# Shaping a minibinder against glycine cleavage system H protein

A lone tyrosine, set on a strand among valines and acidic side chains, marks this site on the glycine cleavage system H protein from the Terrabacteria group. All structures and outcomes here are computed predictions, with no binding measurements behind them.

Target sequence: MYPDDLRYTAEHEWVRSPGETEGSVRVGITHFAQEQLGDIVYVQLPAVGDELTAGGVCGELESTKSVSELFAPLTGTVTARNDELDAAPEQVNADPYGAGWMIEIVPADPGAVDQLLTADDYRSQVEG

Starting 75-residue minibinder: SINAKRMLSKLIKGAKTDKERKLALKNAIKEIRSLGKAKLRKAGAGNPEAQRKYKREKRRYAEEAIAHYQELVAQ

The two are predicted to dock like this:
């Protein structure tokens, strides 16, 4: 379950380029990550306008099993957040690559997306 | 803390299904975060030490709530 049209981080985030707004990318956690976490009961996301630094903690996920951190995949500015996850955090489990999306960011460096892991590289990390 | 465990026990004791127990955990976590926001507002937004303390405290309380949830549903 590694869509080939996405880029990935070692921290199990996915990045879709382009996002819904011009210049943005969309971010969430992978199918593998949500399986490891179990049932998601709470999602803490950054606010629109927040500035993120690649690799920095920008959010939190709480499941019935653990607390986990969401890491920024790229340096940039948050331009959208999925407020549906306040009422329906289980969408992260049900549809991690679709309705379970979390934020959109405009990268400070548009080329940084191409430095993220491909699906094949990410699969090798997870399955290796 | 003792207060976090008491709050979660009260919410979960009223729940009769797994869906209701997950909702109780979600509500307990939301209340923990609400209390933390009030503490952070008092300390001021430009106080990095208070922000770090708030994050650590919030995480600790959330972890305690999850552990207590697991303990209760295992019975």
């Amino acid at each position: 379950m590694y869509p080939d049209d996405l880029r990935y981080t070692a921290e199990h985030e996915w990045v879709r380029s382009p996002g819904e707004t011009e210049g943005s990318v969309r971010v969430g956690i992978t199918h593998f990550a949500q399986e490891q976490l179990g049932d998601i009961v709470y999602v803490q996301l950054p606010a629109v306008g927040d500035e993120l630094t690649a690799g920095g903690v920008c959010g939190e996920l709480e499941s019935t099993k653990s607390v986990s951190e969401l890491f920024a995949p790229l340096t940039g500015t948050v331009t959208a957040r999925n407020d549906e996850l306040d009422a329906a955090p289980e969408q992260v489990n049900a549809d991690p690559y679709g309705a379970g999306w979390m934020i959109e960011i405009v990268p400070a460096d548009p080329g940084a997306v191409d430095q993220l892991l491909t699906a094949d590289d990410y699969r090798s990390q997870v399955e290796g | 803390s003792i207060n976090a465990k008491r709050m979660l026990s009260k919410l979960i004791k009223g729940a009769k299904t797994d869906k209701e127990r997950k909702l109780a955990l979600k509500n307990a976590i939301k209340e923990i975060r609400s209390l933390g926001k009030a503490k952070l507002r008092k300390a001021g937004a430009g106080n990095p030490e208070a922000q770090r303390k708030y994050k650590r405290e919030k995480r600790r309380y959330a972890e305690e709530a999850i552990a207590h949830y697991q303990e209760l549903v295992a019975q």

The binder's helix 2 meets that tyrosine, target Y42, along with V41 and the acidic D39, E60 and E62. Helix 3 meets the target's T64–S66 loop and neighbouring V67. Each variant is made from, and compared with, the baseline: the best design so far.

## 1. Y69L

Problem: Is there any binding benefit from Y69L?

Solution: None; it is a large predicted liability. In the baseline, Y69 on binder helix 3 rests against target T64. With the smaller, nonaromatic leucine, the complex cannot be modelled reliably, though that contact alone does not explain so large a drop. The baseline stays.

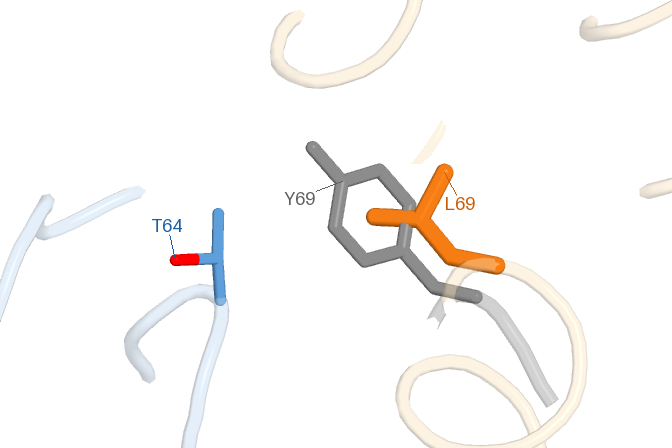
Y69L beside target T64, with the old side chain in gray, the new one in orange and the target in blue. In every panel, a dashed line is a polar contact in that particular model; only those that persist from model to model count as bonds in the text.

## 2. K22Q+I66Y

Problem: How does K22Q+I66Y affect complex formation?

Solution: Complex formation is predicted to be strongly disfavoured, and both changes are dropped. Binder K22, on helix 2, forms a salt bridge with target D39, while I66, on helix 3, lies against target K65 and S66. The variant's placement is uncertain. Lost charge, crowding by the tyrosine ring, or both could be responsible.

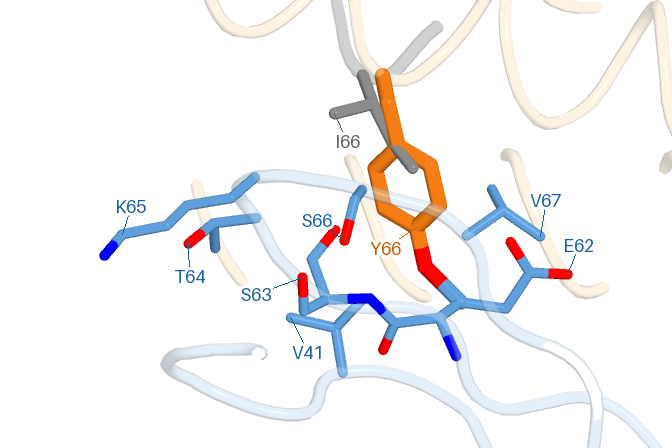
I66Y among target residues including T64, K65 and S66.

## 3. R33M+Y69Q

Problem: Does R33M+Y69Q enhance binding?

Solution: No, predicted binding falls sharply. R33, on binder helix 2, touches target Y42, hydrogen-bonds to Q44 and forms salt bridges with E60 and E62. Methionine cannot pair with those acids, and glutamine removes the ring beside target T64. No dependable complex emerges, and neither change can be blamed alone. Neither is kept.

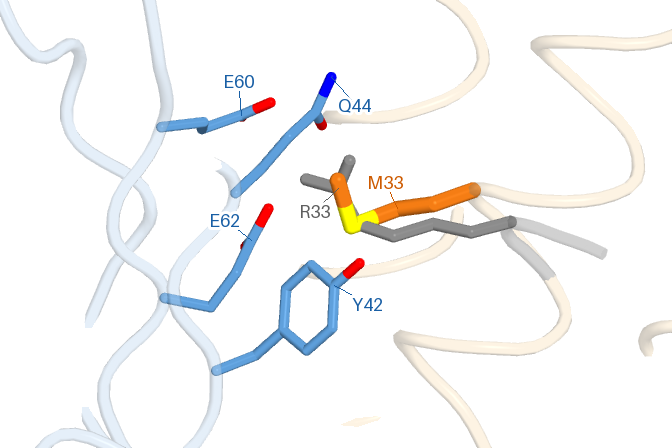
R33M with target Y42, Q44, E60 and E62.

## 4. K26Y+Q70I

Problem: Does K26Y+Q70I tend to improve or spoil binding?

Solution: It is predicted to spoil it badly, so the baseline holds. K26, on binder helix 2, touches target V41 and P89 and hydrogen-bonds to the backbone of D86 and A87. Q70, on helix 3, bonds to the backbone of target T64. The variant has no reliable fit, perhaps because a rigid ring replaces a flexible donor, or because isoleucine's side chain cannot hydrogen-bond.

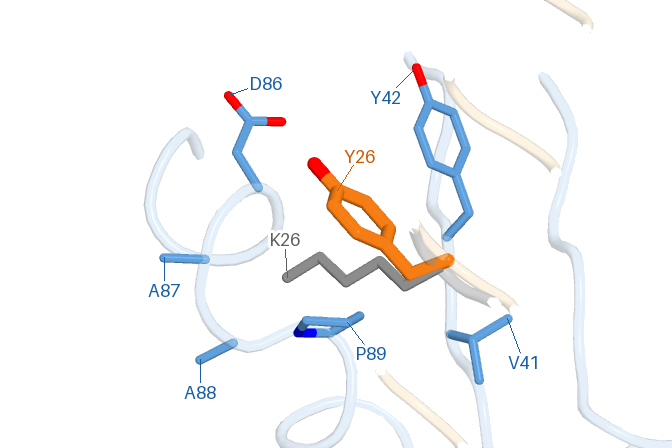
K26Y near target V41, D86, A87 and P89.

## 5. Q70S

Problem: Is Q70S a stronger or weaker binder than the baseline?

Solution: Weaker, by prediction, and it is set aside. Serine is polar but may be too short to reach the backbone of target T64 as glutamine does. Its own contacts remain unknown, since the binder cannot be placed with confidence.

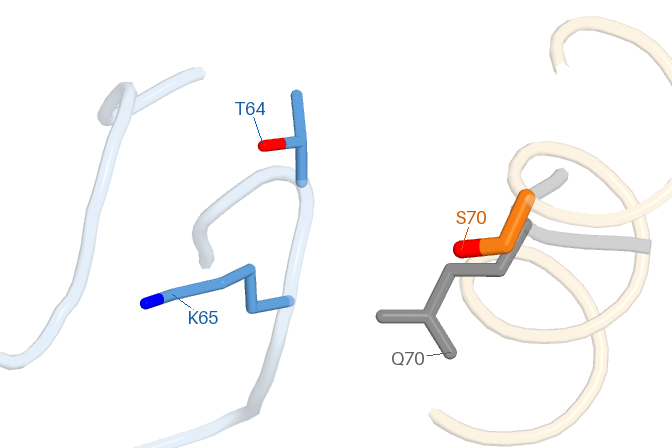
Q70S beside target T64 and K65.

## 6. Q70E

Problem: Should Q70E go into an affinity-maturation round?

Solution: No; it is expected to undermine binding severely, and it gives no trustworthy complex. Glutamate matches glutamine's length but replaces its hydrogen-bond donor with a negative charge. Together with Q70S, this suggests that the bond to target T64 needs both reach and a donor.

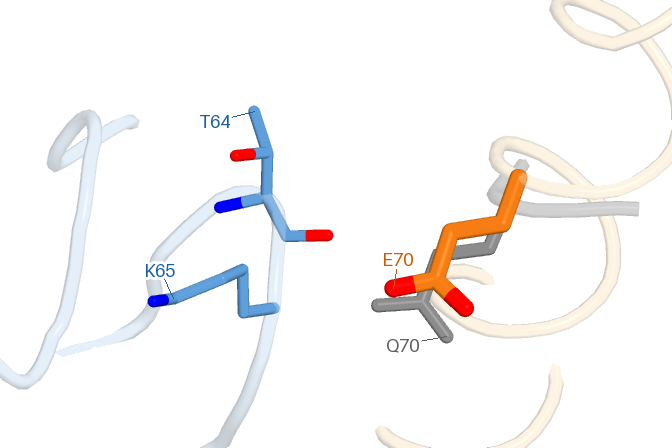
Q70E next to target T64 and K65.

## 7. K22T+E63W+I66L+Y69E

Problem: Does K22T+E63W+I66L+Y69E bring any binding benefit?

Solution: None; it is a heavy predicted liability and is discarded. Threonine removes the charge that pairs with target D39. On binder helix 3, bulky tryptophan replaces the glutamate against target V67, leucine alters the branching beside K65 and S66, and an acid replaces the ring at T64. With no reliable complex, these effects cannot be separated.

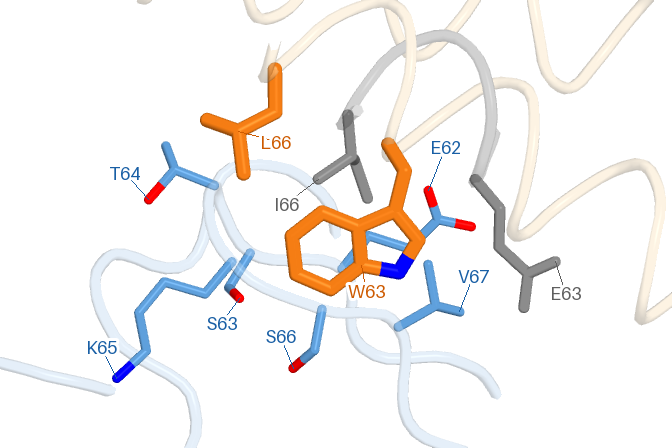
I66L and E63W along target residues E62 to V67.

## 8. I29M+Y69T

Problem: What does I29M+Y69T do to complex formation?

Solution: It is predicted to leave it about the same, so the baseline stays. On binder helix 2, I29 lies against target Y42 and E62, whereas methionine meets V41 and E62. Binder T69 makes no lasting contact. Elsewhere, binder K58 gains a salt bridge to target E62, while L25 loses target V41, K26 its bond to D86, and K30 its contact with Y42. The Y69 ring thus appears dispensable, at least alongside M29.

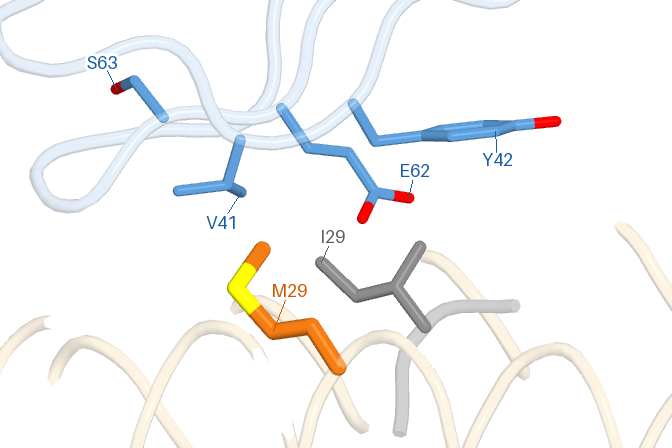
I29M with target V41, Y42, E62 and S63.

## 9. L25E+K30I

Problem: Does L25E+K30I enhance binding to the target?

Solution: No, it greatly reduces predicted binding and is not kept. On binder helix 2, L25 nestles against target V41 and T64, and K30 lies along Y42. The variant's arrangement is uncertain. Burying a charge beside valine is plausibly costly, though branched isoleucine may also suit Y42 less than flexible lysine does.

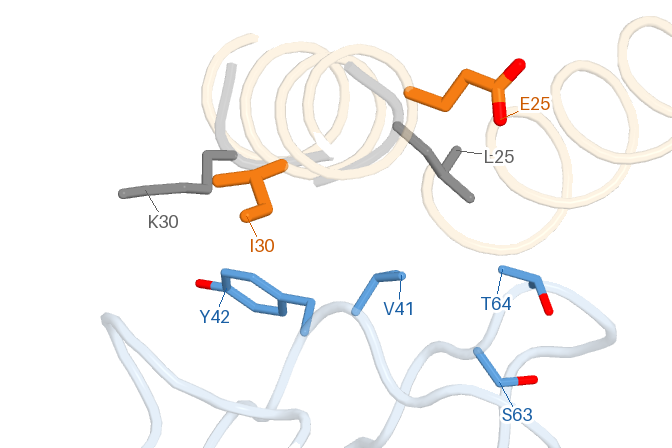
L25E and K30I laid onto the baseline's pose, near target V41, Y42 and T64.

## 10. E63Y+Y69L

Problem: Is E63Y+Y69L likely to improve binding or spoil it?

Solution: It is expected to spoil it severely, leaving the baseline unchanged. Binder E63 touches target V67, and Y69 touches T64, but their replacements cannot be placed reliably. Y69L already fares very poorly alone, so the result shows only that tyrosine at 63 does not rescue it.

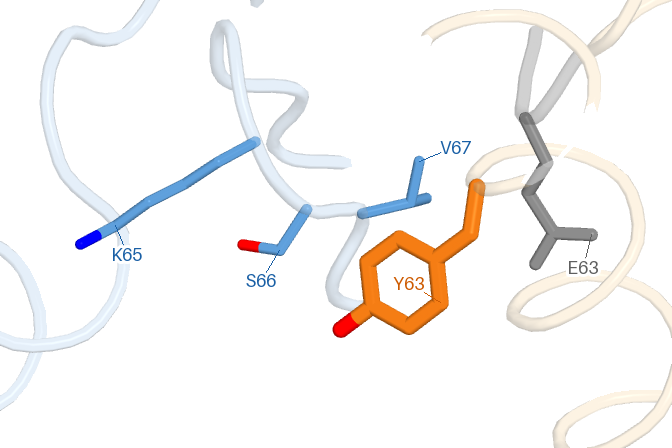
E63Y near target K65, S66 and V67.

## 11. K26R

Problem: Is K26R a stronger or weaker binder than the baseline?

Solution: Much stronger, by prediction, and it becomes the baseline. Lysine bonds to the target backbone at D86 and A87; arginine bonds at D86 and V41, still leaning on V41 but no longer on P89. Its broad guanidinium group has several donors, and reaching the strand backbone at V41 may be what helps.

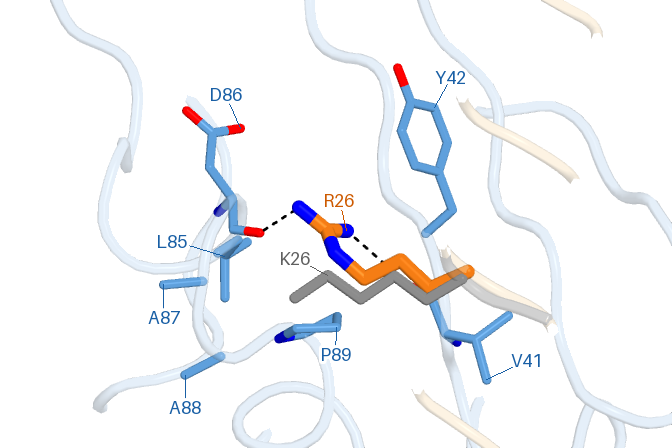
K26R among target V41, Y42 and L85 to P89.

## 12. R33T+A62I

Problem: Does R33T+A62I belong in an affinity-maturation round?

Solution: Yes; it boosts predicted binding, and both changes enter the baseline. Binder T33 only grazes target Y42 and Q44, giving up arginine's salt bridges to E60 and E62. On helix 3, A62 scarcely reaches target V67, whereas isoleucine sits against both V67 and E62. The added packing may outweigh the lost bridges, but neither change is tested alone.

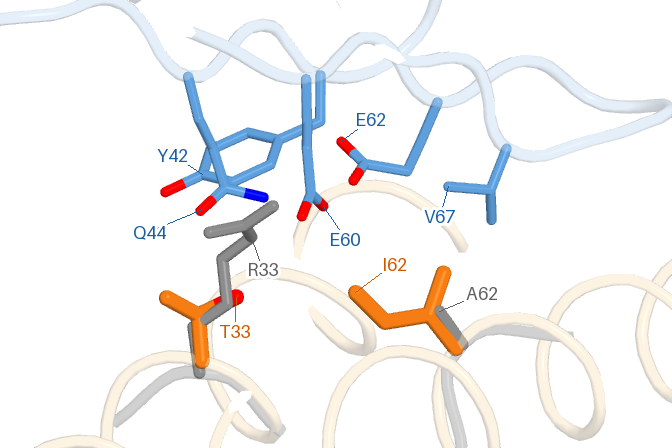
R33T and A62I with target Y42, Q44, E60, E62 and V67.

## 13. L25M+I66L

Problem: Any binding benefit from L25M+I66L?

Solution: None; the predicted loss is large, and the baseline stands. Binder M25 loses leucine's contact with target T64 and only brushes V41. Binder L66 keeps target K65 and S66 and adds T64. Binder K22 also reaches T64, while R26 loses its bond to target D86. Both changes preserve hydrophobicity, so side-chain shape probably matters at one or both positions.

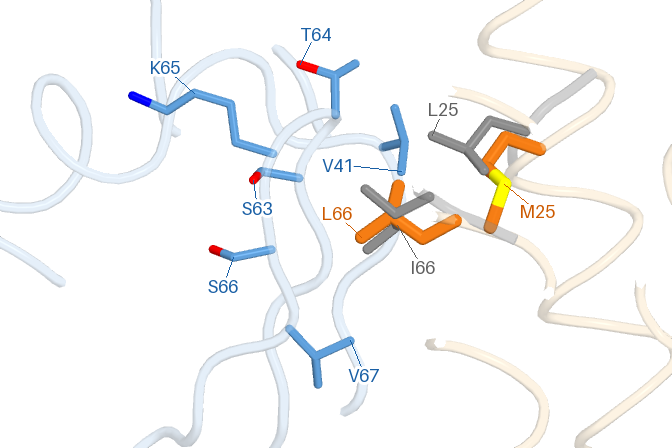
I66L and L25M near target V41, T64, K65 and S66.

## 14. R26N+K30Y+T33N+R59N

Problem: How does complex formation respond to R26N+K30Y+T33N+R59N?

Solution: It is predicted to be disfavoured, so the set is dropped. In this baseline, binder R26 touches target V41 and Y42 and bonds to the backbone of D86 and A87; asparagine bonds only to that of V41. Binder Y30 keeps the contact with target Y42, and N33 gains packing and a hydrogen bond there. On helix 3, R59N loses a salt bridge to target E69 and most contact with V67. The losses may outweigh the gains, but no single cause is isolated.

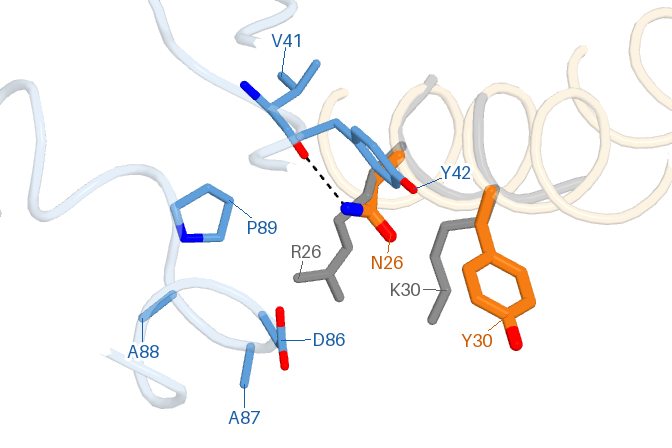
R26N and K30Y near target V41, Y42, D86 and A87.

## 15. R26E+I29F

Problem: Does R26E+I29F enhance binding?

Solution: No, modelled binding drops steeply, and neither change is kept. Binder E26 still touches target V41 and Y42, but its side chain cannot donate hydrogen bonds to the backbone of D86 and A87. Binder F29 keeps target Y42 and E62 and adds V41, while K22 gains T64. Reversing a charge near an acidic surface is a plausible cause, although phenylalanine's bulk may contribute.

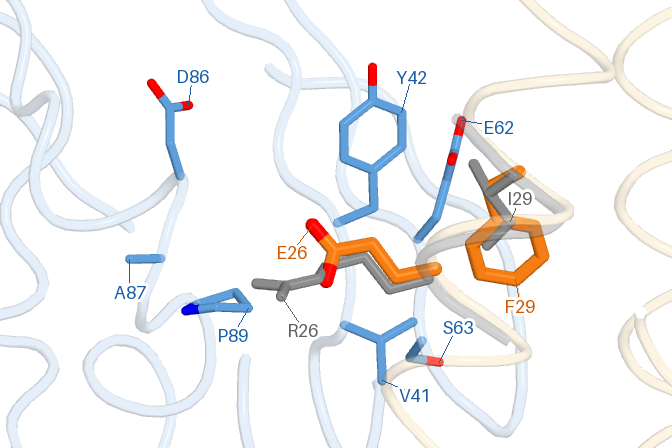
R26E and I29F with target V41, Y42, E62, D86 and A87.

## 16. K10R+R26N+T33R+K42A

Problem: Does K10R+R26N+T33R+K42A tend to improve or spoil binding?

Solution: It is predicted to improve it, and all four changes carry forward. Where T33 hardly reaches the target, the restored R33 lies against Y42, hydrogen-bonds to Q44 and pairs with E60 and E62. R26N trades arginine's packing and its bonds to target D86 and A87 for a backbone bond to V41. Binder positions 10 (helix 1) and 42 (helix 2) make no lasting target contact before or after. The regained salt bridges are a plausible explanation, though their effect is not isolated.

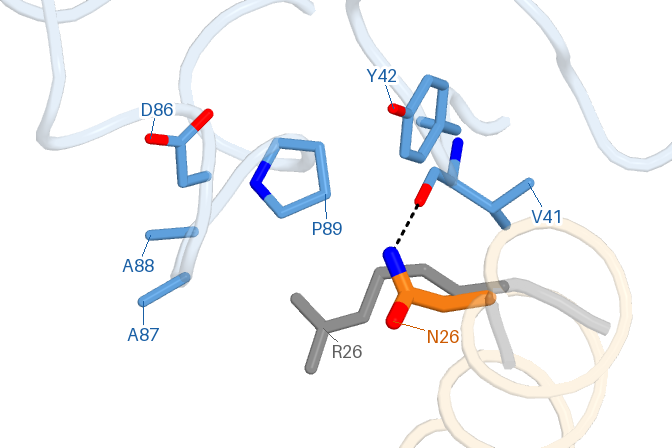
R26N beside target V41, Y42 and D86 to P89.

## What this target wants from a binder

Variant 16 is the best overall, with predicted binding far better than that of the start, from which it differs by K10R+K26N+K42A+A62I.

Final sequence: SINAKRMLSRLIKGAKTDKERKLALNNAIKEIRSLGKAKLRAAGAGNPEAQRKYKREKRRYIEEAIAHYQELVAQ

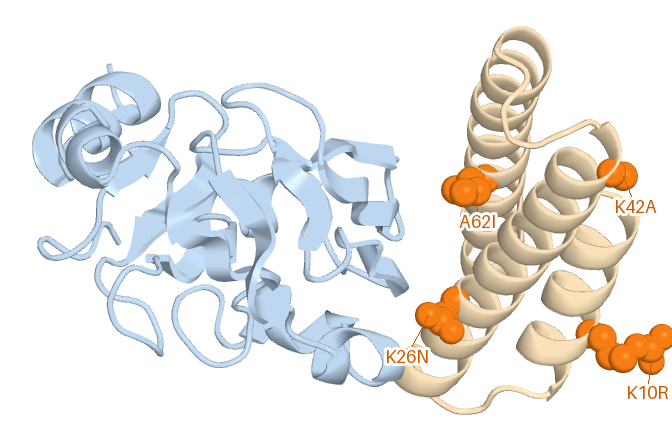
The whole final complex, with the target in pale blue, the binder in pale orange and side chains that differ from the start as orange spheres.

The predictions favour positive charge facing the target's acids: binder K22 at D39, R33 at E60 and E62, and K58 at E60. They also favour closely fitting aliphatic groups: binder L25 against target V41 and T64, I29 against Y42 and E62, I62 against E62 and V67, and I66 against K65 and S66. Binder K30 and Y69 add contacts with target Y42 and T64, respectively.

Hydrogen-bond donors to the target backbone complete the interface. Glutamine is preferred at binder position 70. At 26, arginine outperforms lysine, and asparagine serves in the best combination.

The predictions argue against serine or glutamate at 70 and leucine at 69, each tested alone. With less certainty, because the changes come in groups, they also discourage acids at 25 or 26, losing the charge at 22, and reshaping L25 or I66.